Antibody variants against a penicillinase repressor

An arginine projects from a helix of the target, the penicillinase repressor from Idiomarinaceae, and meets two glutamates of an antibody Fv. All structures and binding outcomes here are computational predictions, and none has been measured.

The target sequence: MKLGELETLILKLIWESGGGSVKDVYNRVKPLRALTQNTVQSTLERLYRKGLLTRKKQGHAFIYASKLTKEQLTAQLLTQLMAEFDSDPSMTIAAFVEQNQAISDEKMQQLRQLVNALKAQESGDA

The starting Fv: VH: QVQLVQSGAEVKKPGASVKVSCKGSGYTSTDYMMHWVRQAPGQRLEWIGEIYFAISNIKYNQKFKGRVTLTVDISASTAYMELSSLRSEDTAVYYCAREDDDEDFYGAMTIWGQGTLVTVSS VL: DVVMTQSPLSLPVTPGEPASISCRSSQSVQLSGGVSYLNWYLQKPGQSPQLLIYGVSNRFSGVPDRFSGSGSGTDFTLKISRVEAEDVGVYYCMQLWGDTFTFGQGTKVEIK

Numbering runs sequentially along each chain. Binder residues carry VH or VL, and unprefixed residues are the target's. That arginine is R49, paired with VH E50 and VH E99. Each candidate is made from the working design, the best so far, and replaces it only by coming out ahead.

1. What do VH D31V and VH D101W do together? They come out behind in the prediction. VH D31 lies against M1 and hydrogen-bonds to the K2 backbone, while VH D101 forms salt bridges with R46 and K50. Losing these polar links may be the cost, but the candidate cannot be placed reliably, so its contacts are unknown.

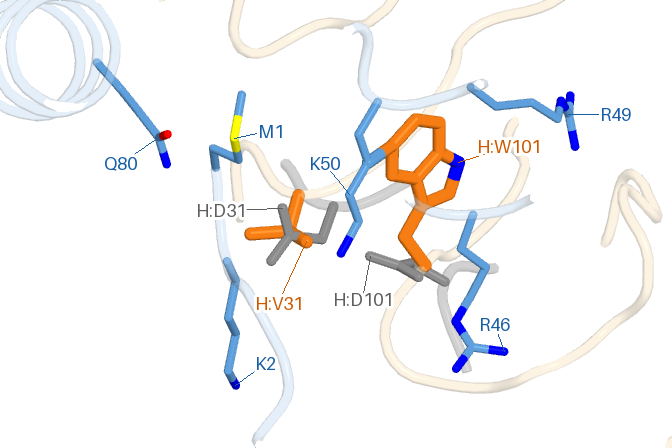
VH D31V and VH D101W are shown with M1, K2, R46 and K50, with old side chains gray, new ones orange and target residues blue. Each close-up shows one of several predicted models, with close polar atoms joined by dashes; only those that persist from model to model count as bonds in the text.

2. How do VH T30I and VL W97D fare? The prediction puts them ahead, and both are kept. VH I30 only grazes M1 and Q80. VL D97 gives up the tryptophan's contacts with K57 and F62 but retains its backbone hydrogen bond to R55, while VH Y106 replaces VH H35 in bonding to R49. An acid may suit this basic neighborhood, though neither substitution is tested alone.

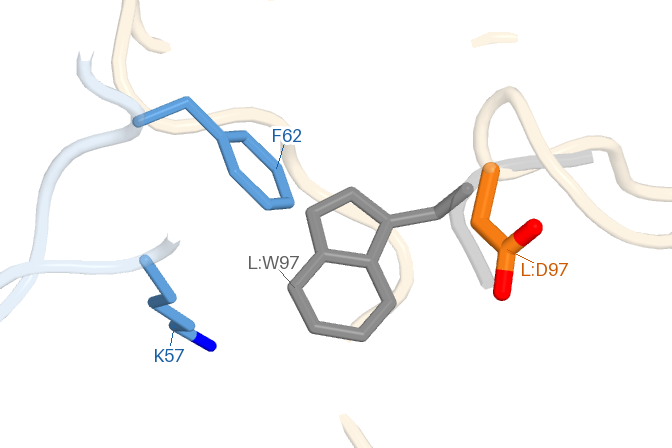
VL W97D appears with K57 and F62.

3. What about VH S56R with VH G107L? This candidate comes out behind. VH position 56 has no lasting target contact either way. The leucine presses against R49, while VH Y106 loses its hold there and VL D97 its bond to R55, which suggests crowding.

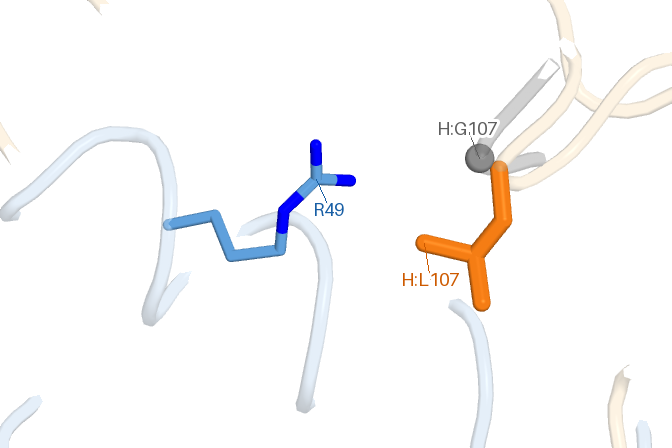
VH G107L is drawn beside R49.

4. Where do VL D97Q and VL D99Y land? They fall behind in the prediction. The glutamine preserves the backbone bond to R55. VL D99, however, offers a salt bridge to R55 and a hydrogen bond to Y48, whereas tyrosine merely brushes Y48, making that the likelier loss.

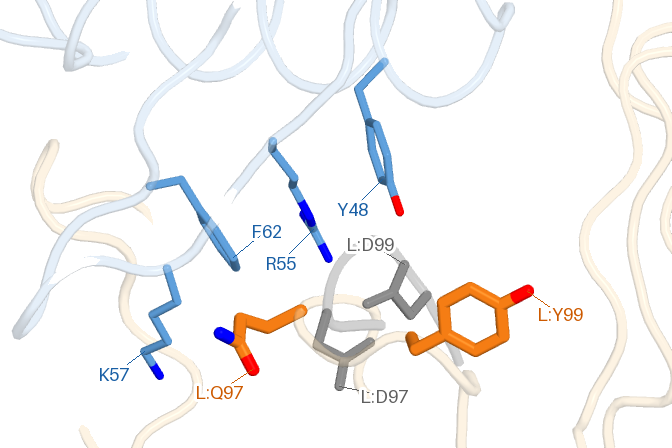
VL D97Q and VL D99Y appear with Y48, R55, K57 and F62.

5. What does VL Y37R do alone? It comes out behind. A hydrogen bond to S42 gives way to a salt bridge with E45, but the new positive charge sits near R49, which loses its bond to VH Y106. Repulsion and disturbed neighbors probably outweigh the new pairing.

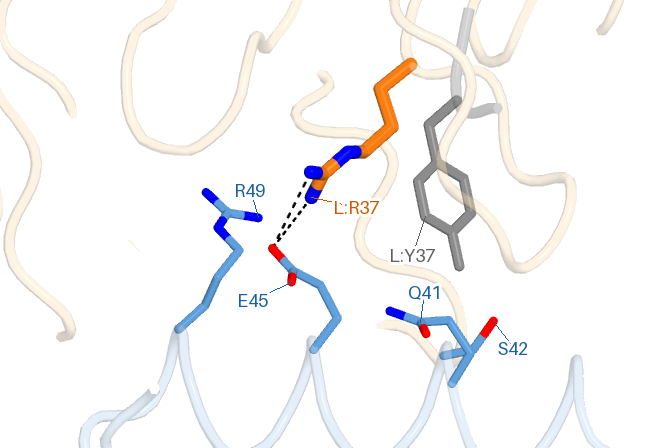
VL Y37R is shown with S42, E45 and R49.

6. How do VL L31N and VL G33S, both in CDR-L1, compare? They come out ahead in the prediction and join the working design. The asparagine stays against Q41, leaves E45 and hydrogen-bonds to N38. The serine bonds to Q37 and Q41, where glycine made little contact. Small polar groups plausibly suit this amide-rich stretch of helix, though the credit cannot be divided.

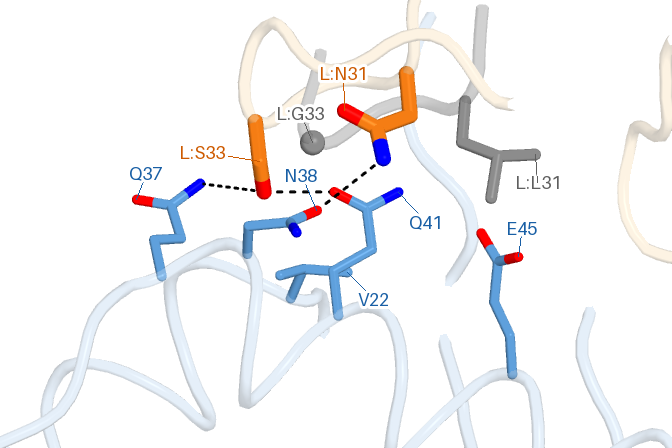
VL L31N and VL G33S appear with Q37, N38, Q41 and E45.

7. What follows from VH I55Y and VL G98Y? The pair ends up behind. VH Y55 keeps the M1 contact and adds a hydrogen bond to Q76, and VL Y98 settles against E45, R55 and F62, filling space that glycine left open. The bonds from VH Y106 to E45 and VL D97 to R55 disappear, so added bulk may displace more useful contacts.

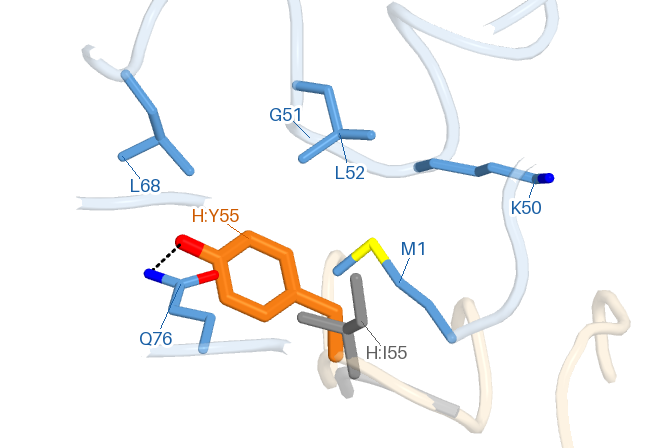
VH I55Y is drawn with M1, G51 and Q76.

8. And VH M33Y with VL S33G? The prediction places them behind. Tyrosine rests on R49 as methionine does. Glycine trades the serine's bonds to Q37 and Q41 for a backbone bond to N38, and elsewhere VH D101 loses its salt bridge to R46. Either substitution could be responsible.

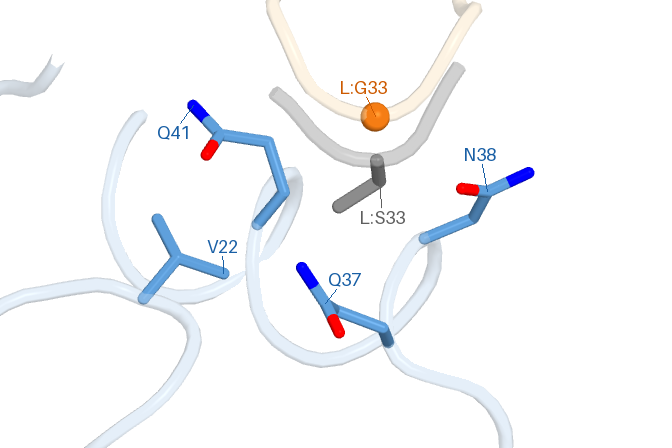
VL S33G appears with V22, Q37, N38 and Q41.

9. What happens with VH E103Y and VL S32R? They come out far behind in the prediction. Tyrosine gains contact with L6 but removes an acid at the fringe of R46. Arginine loses the serine's bond to Q41 and brings a positive charge near K23, while VL S33 lets go of its bond to Q37. Poorer charge matching may contribute at both places.

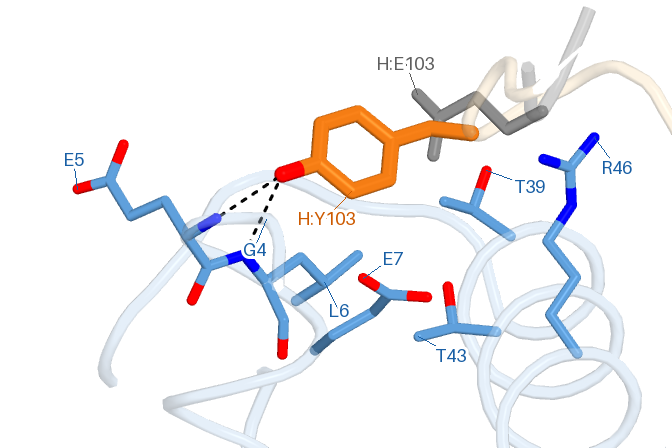
VH E103Y is shown with L6, T39 and R46.

10. How does VL N31Y fare by itself? It comes out ahead and is carried forward. Giving up the asparagine's bond to N38, the tyrosine lies across Q41, E45 and F62 and hydrogen-bonds to E45. A ring with a polar tip seems to fit this mixed aromatic and polar surface, even though some neighboring hydrogen bonds are lost.

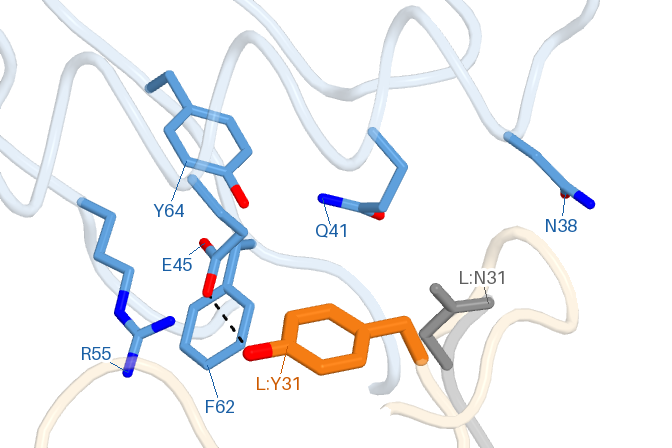
VL N31Y appears with N38, Q41, E45 and F62.

11. What of VL Y31F with VL G98D? In the prediction they finish behind. Phenylalanine touches the same residues but lacks the hydroxyl that bonds to E45. The aspartate gains a salt bridge to K57, while the bonds from VL D97 to R55 and VL S33 to Q41 vanish. The hydroxyl's own worth is not isolated.

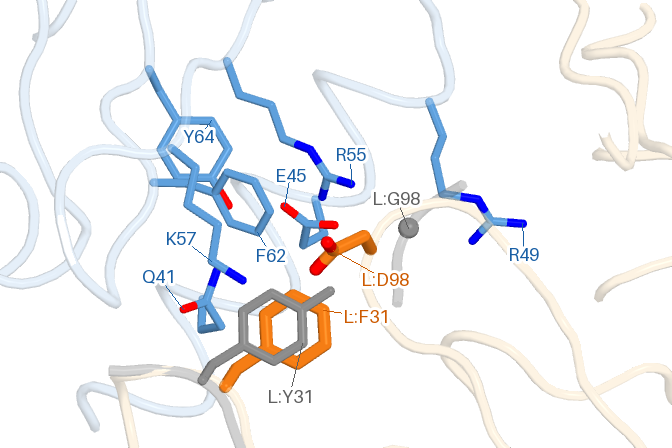
VL Y31F and VL G98D are drawn with E45, R55, K57 and F62.

12. Where do VL S32Y and VL D99E stand? They come out behind. Tyrosine adds H60 to the serine's contact with A61. Glutamate keeps the Y48 hydrogen bond and R55 salt bridge, losing only the snug fit against Y48. These contacts do not clearly explain the result.

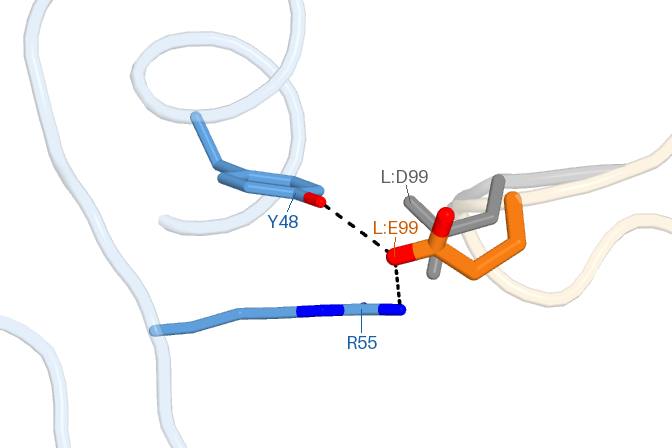
VL D99E appears with Y48 and R55.

13. What does VL G98D do on its own? It lands behind in the prediction. Glycine lightly touches E45, Y48, R49 and R55, whereas aspartate only skims R55. VL D97 and VL S33 lose the same bonds as in candidate 11, suggesting that a side chain here unsettles the surrounding loops.

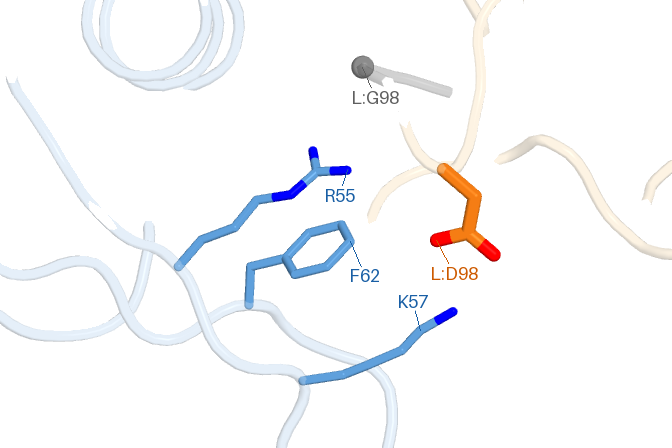
VL G98D is shown with R55, K57 and F62, with the old binder laid onto the new pose.

14. How about VL Y31H and VL D99S? This pair comes out behind. Histidine covers the same surface as tyrosine without bonding to E45. Serine reduces the R55 salt bridge to a hydrogen bond and leaves Y48. Both changes plausibly weaken the polar fit.

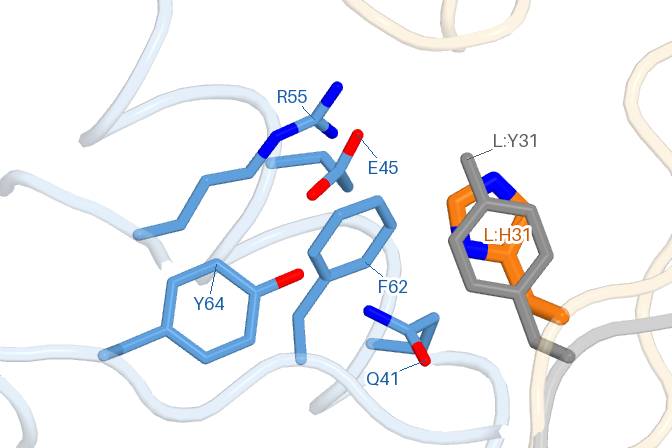
VL Y31H appears with Q41, E45 and F62.

15. What comes of VH K59V with VL D99V? The prediction leaves them far behind. The lysine and aspartate both hydrogen-bond to Y48, with the lysine also resting on R49 and the aspartate pairing with R55. The short, nonpolar valines make almost no contact, so releasing Y48 from both chains at once may explain the large drop.

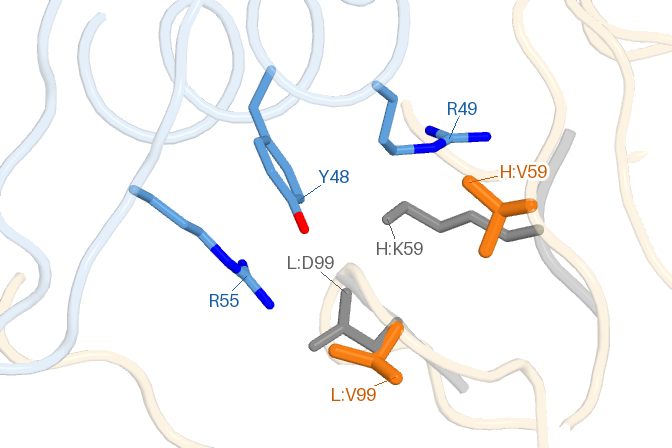
VH K59V and VL D99V are drawn with Y48, R49 and R55.

16. How do VH D31N and VL Y31G compare? They come out far behind in the prediction. Asparagine preserves the aspartate's contacts with M1 and K2, though not its charge. Glycine abandons E45 and F62 and scarcely reaches Q41, and VL Y37 loses its bonds to S42. The missing ring is the likelier cause.

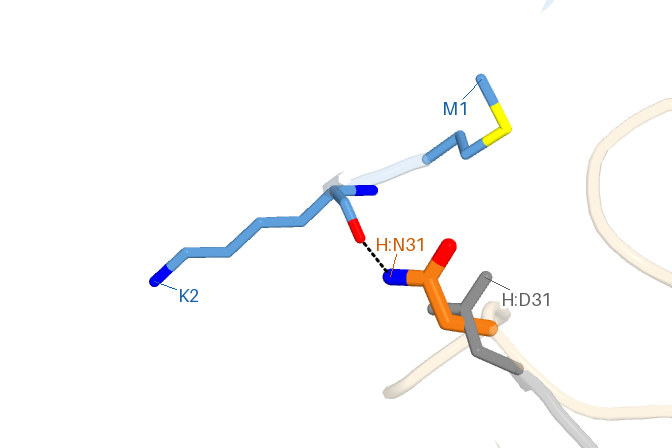
VH D31N appears with M1 and K2.

The best design overall is candidate 10, which comes out far ahead of the start in the prediction and has a confidently modelled interface. It differs from the start by VH T30I, VL L31Y, VL G33S and VL W97D.

Its sequence: VH: QVQLVQSGAEVKKPGASVKVSCKGSGYTSIDYMMHWVRQAPGQRLEWIGEIYFAISNIKYNQKFKGRVTLTVDISASTAYMELSSLRSEDTAVYYCAREDDDEDFYGAMTIWGQGTLVTVSS VL: DVVMTQSPLSLPVTPGEPASISCRSSQSVQYSSGVSYLNWYLQKPGQSPQLLIYGVSNRFSGVPDRFSGSGSGTDFTLKISRVEAEDVGVYYCMQLDGDTFTFGQGTKVEIK

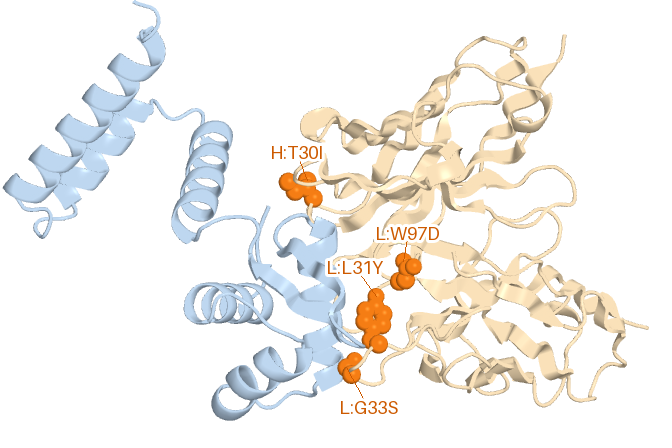
The whole final complex shows the target in pale blue and the binder in pale orange, with side chains that differ from the start as orange spheres.

What does this target want from a binder? The predictions favor acids facing its basic residues: VH E50 and VH E99 at R49, VH D101 at R46 and K50, and VL D99 at R55. VL D99 shares Y48 with VH K59, and every candidate replacing that aspartate falls behind, although each also carries a second substitution. VH Y52, VH Y106 and VL F101 supply aromatic contacts around R49 and K50. Like the two glutamates, they are never varied, so their roles rest on the modelled structure alone.

Along the helix from Q37 to E45, the predictions favor side chains that both fit closely and hydrogen-bond. Tyrosines at VL 31 and VL 37 have support from single substitutions, and serine at VL 33 from paired ones.

The predictions disfavor positive charge near R49 or K23, and larger residues in place of the glycines at VL 98 and VH 107. Every candidate that loses the backbone bond from VL D97 to R55 comes out behind, so a new contact needs weighing against the ones it displaces.